# Mutating a nanobody against an archaeal ArsR family regulator

The target was an ArsR family transcriptional regulator from a Candidatus Bathyarchaeota archaeon.

Target sequence: MSLKRKRDVWAEVERGLGSSGRIKILRYLIEHPTEQFTRYSLRRPTGLSTEELTRHLRVLVELGWIKEFPHEPKTYRINMQNEIVVAIAEFFRKFGRTLRV

Starting nanobody, numbered sequentially along the chain: EVQLLESGGGLVQPGGSLRLSCAASGRTFSDLIMAWFRQAPGKERELVSEIGDDGYTDYADSVKGRFTISRDNSKNTLYLQMNSLKPEDTAVYYCNAVYVDDDYSEKYWGQGTLVTVSS

Computed backbone of the complex, before any changes:
């Protein structure tokens, strides 16, 4: 029987990548890794509503895949110190090369 | 669960003003994303204005500069101040509230209040 306190990396990946909305946010933030965005400034580049962004950003912060900053309004930036995020960024770069061909 | 009740609609001449109110109950009001929508006869319901739980406001292009959305969290009430009203603003105005959870959202609607702009 697996220990309940053991980190389950696949559960984290499934939660973070389990929505097209979260993938859209991650793609954009990874392309701009040093910039901070509000949930409002992310609407246009992601095509997501305020409600969708509120929900998805909360999940990504909880996972530690993005960082939240206490500005008014709050801002968010990709967390490139997270090993899962680095792996996702490498994966997305492969798609960029393939899909642009 | 959230219950929403709009008031303040009526008949007004072009160029006039009205203030709509939406009383909310059921959940902590300050956690809700609030909005006004409107539906004119024979048209689809459209977003008029939105106010976030953080107080940030946004407006449809057709109403910018004429309408002001606001909220009073101490009274659990959403407002829409409508100035410089035009016949094109004639519609049933609906209050909307969204409660956001990690995995889903719950949307709530009022019954609507009629605004008629006519000479």
């Amino acid at each position: 029987m697996s220990l309940k306190r053991k980190r389950d990396v696949w559960a984290e990946v499934e939660r973070g990548l389990g929505s097209s909305g979260r993938i859209k946010i991650l793609r954009y933030l990874i392309e701009h890794p040093t910039e901070q965005f509000t949930r409002y400034s992310l609407r246009r580049p992601t095509g997501l509503s305020t409600e969708e962004l509120t929900r998805h950003l909360r999940v990504l912060v909880e996972l530690g895949w993005i960082k939240e900053f206490p500005h008014e309004p709050k801002t968010y930036r990709i967390n490139m110190q997270n090993e899962i995020v680095v792996a996702i960024a490498e994966f997305f770069r492969k798609f960029g090369r393939t899909l642009r061909v | 669960e959230v219950q929403l009740l709009e008031s303040g609609g009526g008949l007004v001449q072009p160029g006039g003003s009205l203030r709509l109110s939406c009383a909310a109950s059921g959940r902590t009001f300050s956690d809700l994303i609030m909005a006004w929508f409107r539906q004119a006869p024979g048209k689809e319901r459209e977003l008029v204005s939105e106010i976030g739980d953080d107080g940030y406001t946004d407006y449809a292009d057709s109403v910018k500069g004429r309408f002001t959305i606001s909220r009073d969290n101490s009274k659990n009430t959403l407002y829409l101040q409508m100035n410089s009203l035009k016949p094109e603003d004639t519609a049933v105005y609906y209050c909307n509230a969204v409660y956001v959870d990690d995995d889903y959202s719950e949307k709530y609607w009022g019954q609507g209040t009629l605004v008629t702009v006519s000479s």

All structures and effects described here were predicted by computation, and none was measured.

## Y56→M

Predicted affinity fell with Y56→M in the nanobody's CDR2. The tyrosine had rested against target Y40. Methionine kept that contact and also reached target P73, so the contacts alone did not explain the decline. The starting nanobody remained the parent sequence.

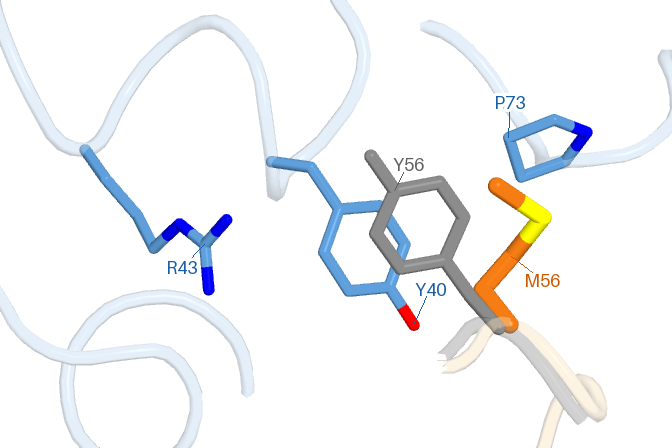
Y56→M beside target Y40, R43 and P73, with the old side chain in gray, the new one in orange and target residues in blue. Dashes in these pictures mark polar contacts in a single prediction; a bond that most other predictions lack is treated as absent in the text.

## Y56→G

At the same position, Y56→G was predicted to be beneficial. Glycine only grazed target Y40 and P73, but other contacts shifted. Nanobody D54 now lay against target P73 and hydrogen-bonded to the backbone of K74, while nanobody I33 met target T50. In CDR3, D102 and D103 lost their salt bridges to target R15, and D102 left target V59.

Since methionine had not helped, the gain probably came from having no side chain at all, or from glycine's backbone freedom, either of which could let CDR2 settle against the target. This design became the parent sequence.

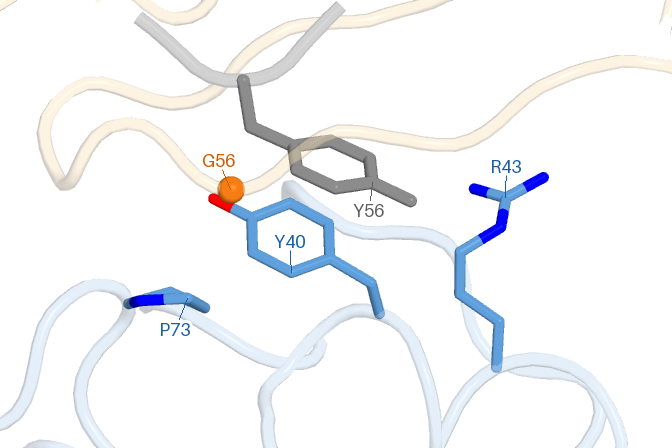
Y56→G with target Y40, R43 and P73.

## D58→Y

Predicted affinity rose with D58→Y in CDR2. The aspartate had formed salt bridges with target R43 and R44. Tyrosine gave these up and instead packed against those arginines and target Y40, while nanobody V100 lost contact with target R55.

An aromatic ring can lie along an arginine side chain and interact favorably with its charge. Such broad contact may have been worth more than salt bridges, which must compete with water. The parent sequence now carried Y56→G/D58→Y.

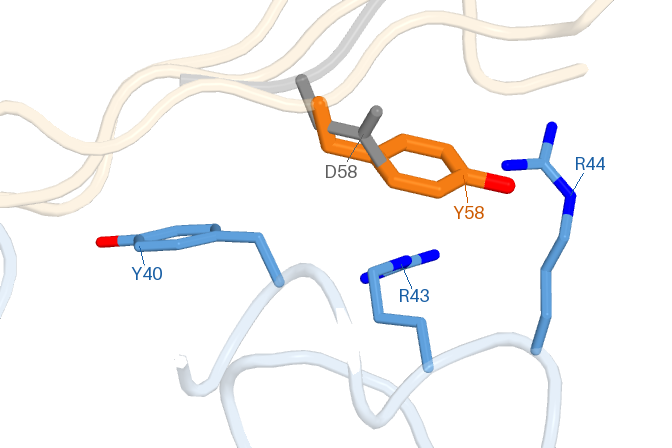
D58→Y with target Y40, R43 and R44.

## Y58→R

The Y58→R design was expected to be a weaker binder and was set aside. The new arginine still touched target Y40 and R43, but lost R44 and brought a positive charge close to R43. Nanobody E50 lost its salt bridge to R43 and engaged target Y40, with which nanobody D54 lost its hydrogen bond and packing. Nanobody V100 regained target R55. Charge repulsion plausibly disturbed this patch, where the neutral ring did better than either charged residue.

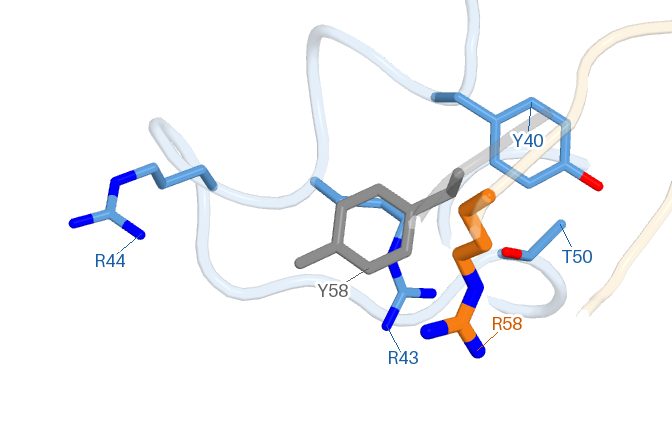
Y58→R with target Y40, R43, R44 and T50.

## D54→E

With D54→E in CDR2, predicted affinity fell sharply, and the parent sequence was kept. The aspartate had formed a salt bridge with target R39, hydrogen-bonded to Y40 and the K74 backbone, and packed against Y40 and P73. Glutamate preserved only the salt bridge and the P73 contact. Its extra methylene probably carried the carboxylate out of position for the hydrogen bonds, so the same charge was not enough.

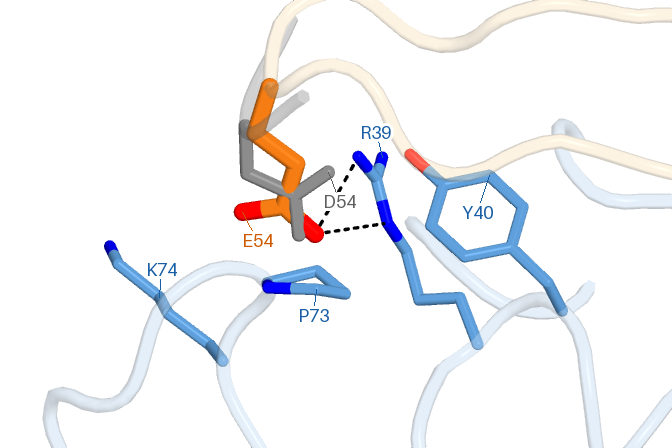
D54→E with target R39, Y40, P73 and K74.

## D54→N

D54→N was predicted to be strongly deleterious and was not retained. The complex could not be modelled reliably, leaving the new contacts unknown. Asparagine is close to aspartate in size, but cannot form a salt bridge with target R39 and replaces an accepting oxygen with a hydrogen-bond donor. Together with the glutamate result, this suggested that both charge and length mattered.

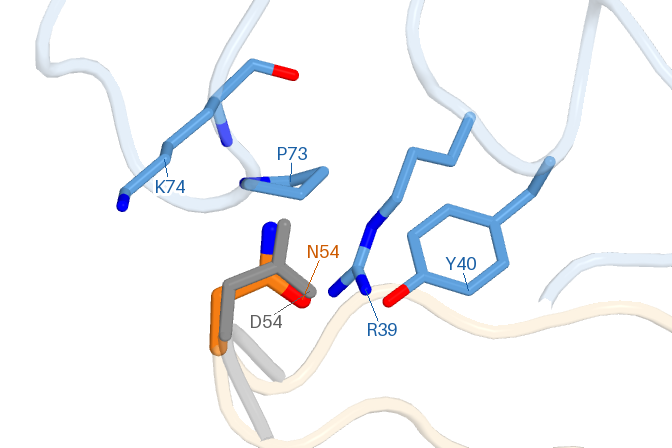
D54→N laid onto the parent's pose, with target R39, Y40, P73 and K74.

## V98→K

In CDR3, V98→K gave what was expected to be a much weaker binder, and valine stayed. It had packed against target E51. A lysine might in principle pair with that glutamate, but no dependable binding arrangement emerged. The long, charged side chain may not have fitted the space that a compact valine filled.

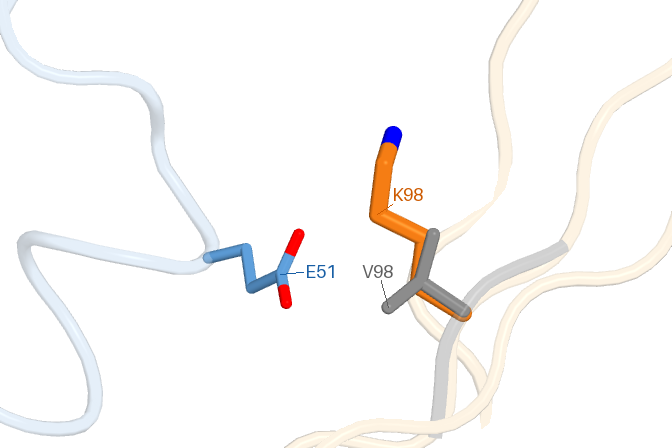
V98→K laid onto the parent's pose, with target E51.

## S105→R

Predicted affinity dropped steeply with S105→R, also in CDR3, and the mutation was discarded. The serine had sat against target E51, hydrogen-bonding to it and to target R55. The variant's placement on the target was uncertain. Although arginine complements E51 in charge, it could have crowded the site or been repelled by R55.

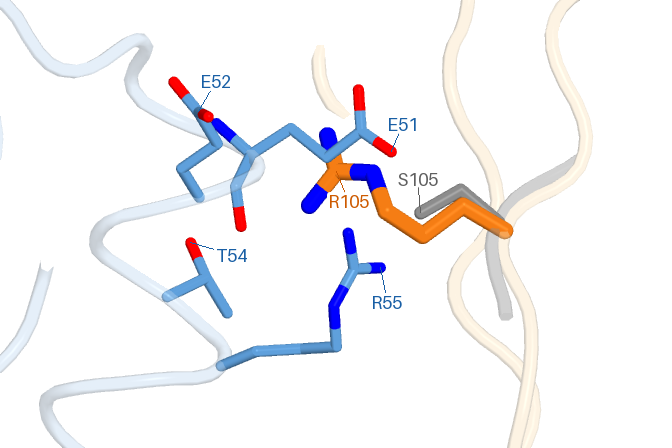
S105→R laid onto the parent's pose, with target E51, E52, T54 and R55.

## G56→D

The CDR2 mutation G56→D was predicted to be highly deleterious, so glycine was kept. Its light contact with target Y40 and P73 gave way to a model too uncertain to interpret. Aspartate, like tyrosine and methionine, takes up room and restricts the backbone, and its charge near nanobody D53 and D54 may have added a further cost.

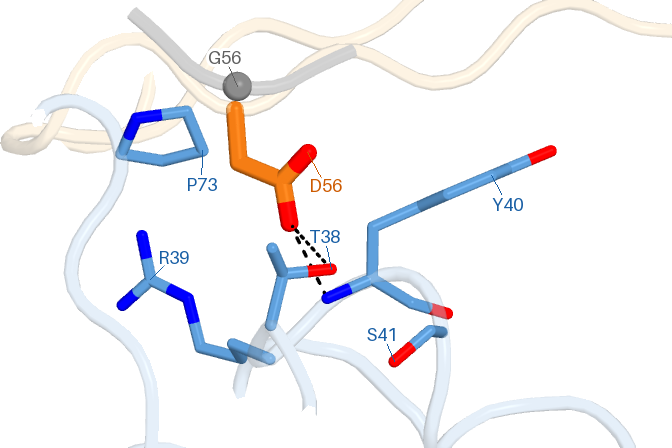
G56→D with target T38, R39, Y40, S41 and P73.

## V100→Q

V100→Q in CDR3 was expected to yield a far weaker binder and was not carried forward. Valine had packed against target E51 and T54, while its backbone hydrogen-bonded to target R58. With glutamine, no convincing complex was obtained. A longer, polar side chain probably matched this helical surface less well than a short, branched one.

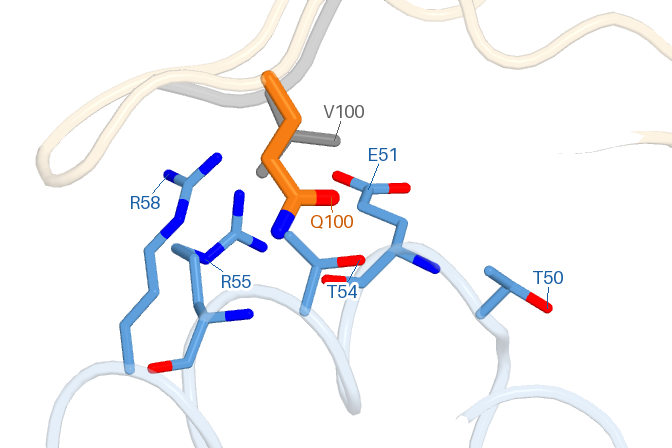
V100→Q laid onto the parent's pose, with target T50, E51, T54, R55 and R58.

## Y104→Q

The CDR3 mutation Y104→Q was predicted to be neutral, and the parent sequence stayed as it was. Tyrosine and glutamine each only brushed target R55, suggesting that the ring contributed little to the interface.

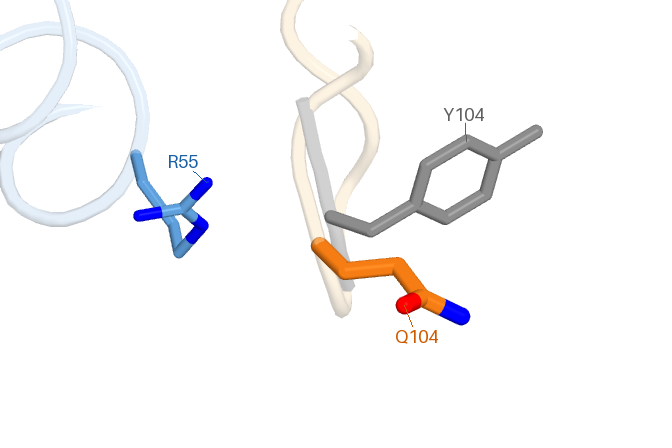
Y104→Q with target R55.

## S105→A

Predicted affinity fell with S105→A, though less than with arginine, and serine was retained. Alanine still packed against target E51, but without a hydroxyl it lost the hydrogen bonds to E51 and R55. Nanobody K107 also lost its salt bridge to E51, while nanobody V100 gained contact with R55. The two substitutions suggested that this position suited a side chain both small and able to hydrogen-bond.

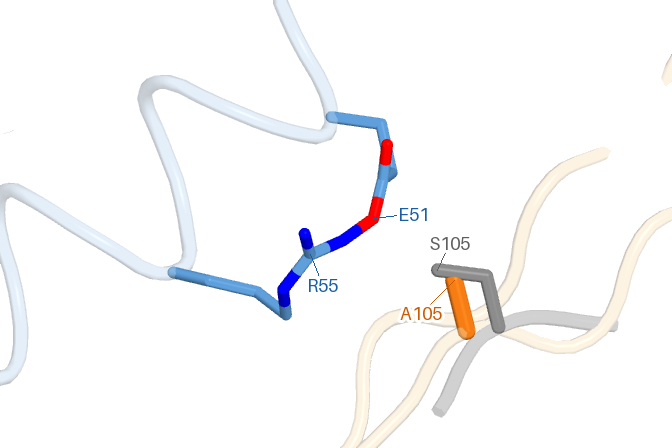
S105→A with target E51 and R55.

## V100→P

V100→P was predicted to be severely deleterious and was rejected. No reliable model showed what became of valine's packing on target E51 and T54 or its backbone bond to target R58. Proline is compact and nonpolar, but constrains the backbone and may have reshaped CDR3. Like glutamine, it also lacks valine's branched shape, which the site may have favored.

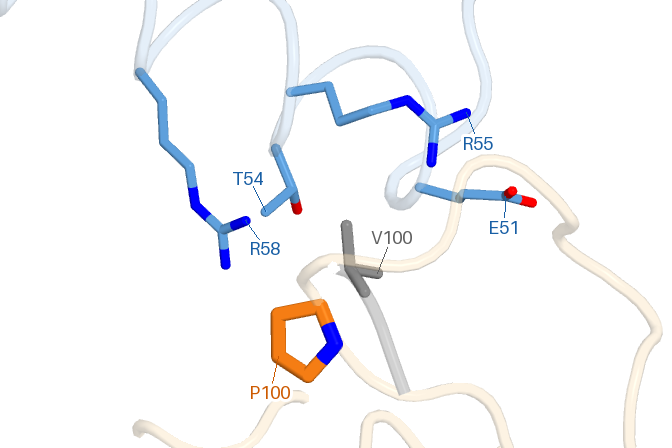
V100→P laid onto the parent's pose, with target E51, T54, R55 and R58.

## D54→S

The D54→S design was expected to be a much weaker binder, and aspartate again remained. Its mode of binding could not be established. Serine can hydrogen-bond, but has no charge to offer target R39 and is probably too short to span Y40 and the K74 backbone. All three substitutions thus pointed to aspartate's combination of charge and reach.

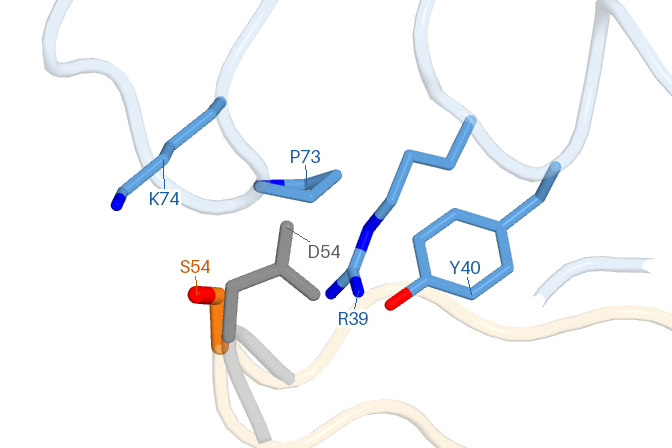
D54→S laid onto the parent's pose, with target R39, Y40, P73 and K74.

## D102→P

D102→P in CDR3 lowered predicted affinity and was not adopted. In the parent sequence, the aspartate formed a salt bridge with target R58, whereas proline made only glancing contact with target R55 and R58. The lost charge pair was a likely cause, although a stiffer loop could also have contributed.

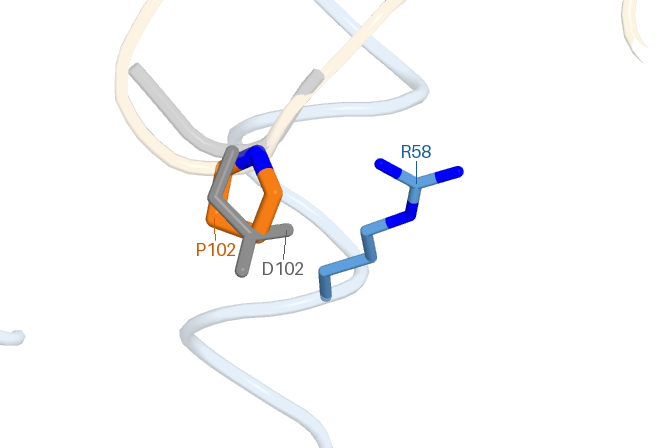
D102→P with target R58.

## E50→F

Predicted affinity fell greatly with E50→F in CDR2, so the parent sequence stood. The glutamate had formed a salt bridge with target R43 and had packed against and hydrogen-bonded to target T50. The variant could not be placed with confidence. Phenylalanine can make neither polar interaction, and its bulk may have been hard to accommodate. Exchanging an acid for a ring near R43 had helped at nanobody position 58, but that lesson did not transfer here.

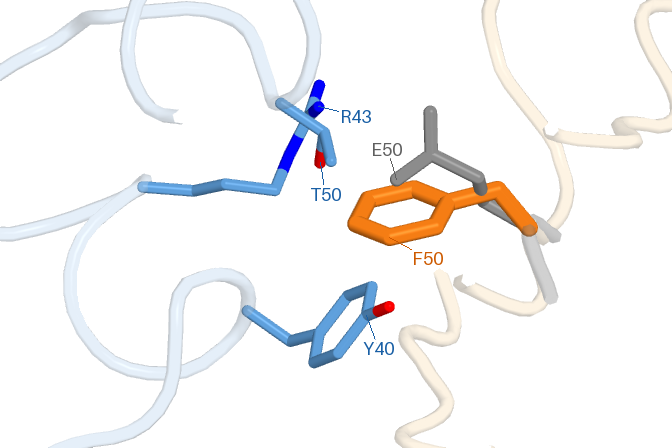
E50→F laid onto the parent's pose, with target Y40, R43 and T50.

## G52→T

G52→T in CDR2 was predicted to be strongly deleterious and was dropped. Threonine packed against target R39 and Y40, which glycine had scarcely reached. However, nanobody D54 lost its hydrogen bond and packing with Y40, nanobody Y58 lost target R43, and nanobody D102 lay near the like-charged target E62. The added side chain seemed to act as a wedge, making contacts at the expense of more valuable ones.

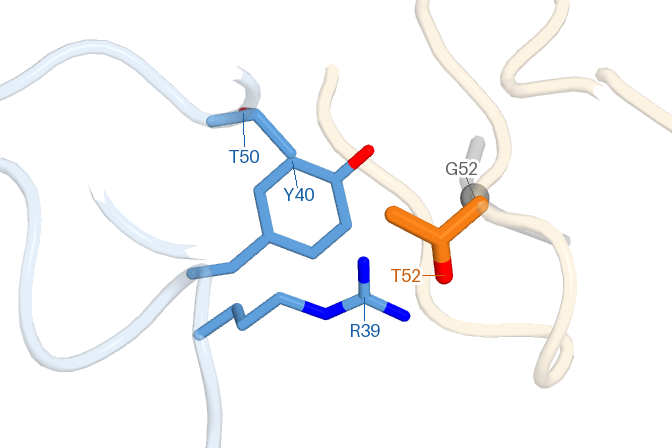
G52→T with target R39, Y40 and T50.

## Y104→H

Predicted affinity was essentially unchanged by Y104→H, and tyrosine was kept. Histidine likewise only skimmed target R55, although nanobody V100 gained packing against that arginine. As with glutamine, the result suggested a tolerant position at the edge of the interface.

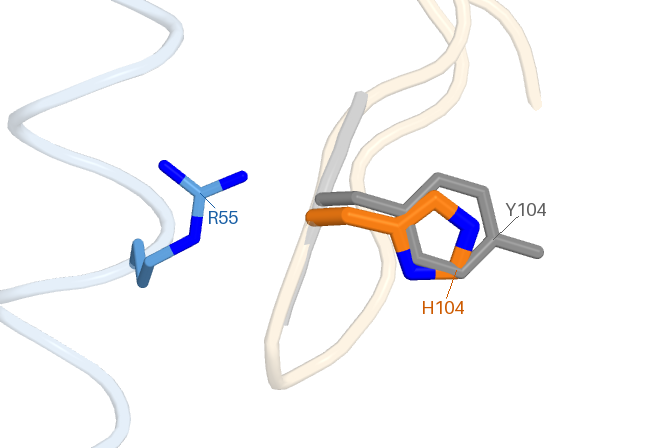
Y104→H with target R55.

## The resulting design

The best design carried Y56→G/D58→Y and was expected to be a much stronger binder than the starting nanobody. Its interface was modelled with moderate confidence.

Final sequence: EVQLLESGGGLVQPGGSLRLSCAASGRTFSDLIMAWFRQAPGKERELVSEIGDDGGTYYADSVKGRFTISRDNSKNTLYLQMNSLKPEDTAVYYCNAVYVDDDYSEKYWGQGTLVTVSS

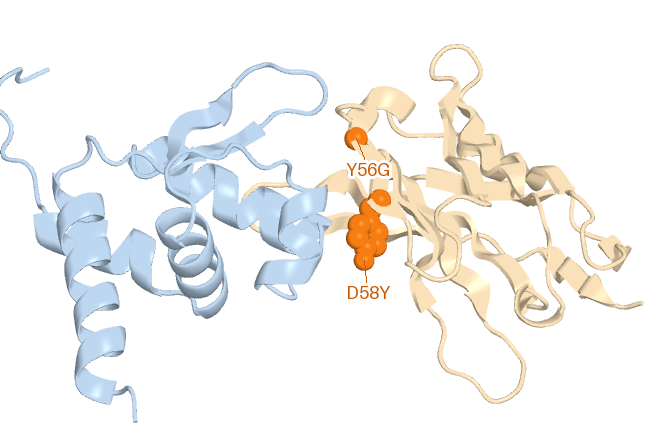
The final complex, with the target in pale blue, the nanobody in pale orange and side chains that differ from the start as orange spheres.

## What the predictions favored for this target

Around target R39, Y40, R43 and R44, the predictions favored precisely placed acids and an aromatic ring in CDR2. Nanobody D54 linked R39, Y40 and the K74 backbone, E50 engaged R43 and target T50, and Y58 lay across Y40, R43 and R44. Glycine was preferred at nanobody positions 52 and 56, apparently allowing a close approach. Nanobody D53 also paired with R39, and D61 and the Y59 backbone met R44, but these positions were not varied.

Along the target helix bearing E51, T54, R55 and R58, the predictions favored compact CDR3 side chains: valines at 98 and 100 for packing, serine at 105 for hydrogen bonding, and aspartate at 102 opposite R58. Nanobody K107, which was not varied, paired with E51, while position 104 tolerated both alternatives tried.

The changes to avoid in the nanobody were added bulk at 52 or 56, a positive charge at 58, long basic side chains at 98 or 105, proline at 100 or 102, glutamine at 100, and loss of the polar groups at 50 or 105. At 54, even close relatives of aspartate were predicted to be costly.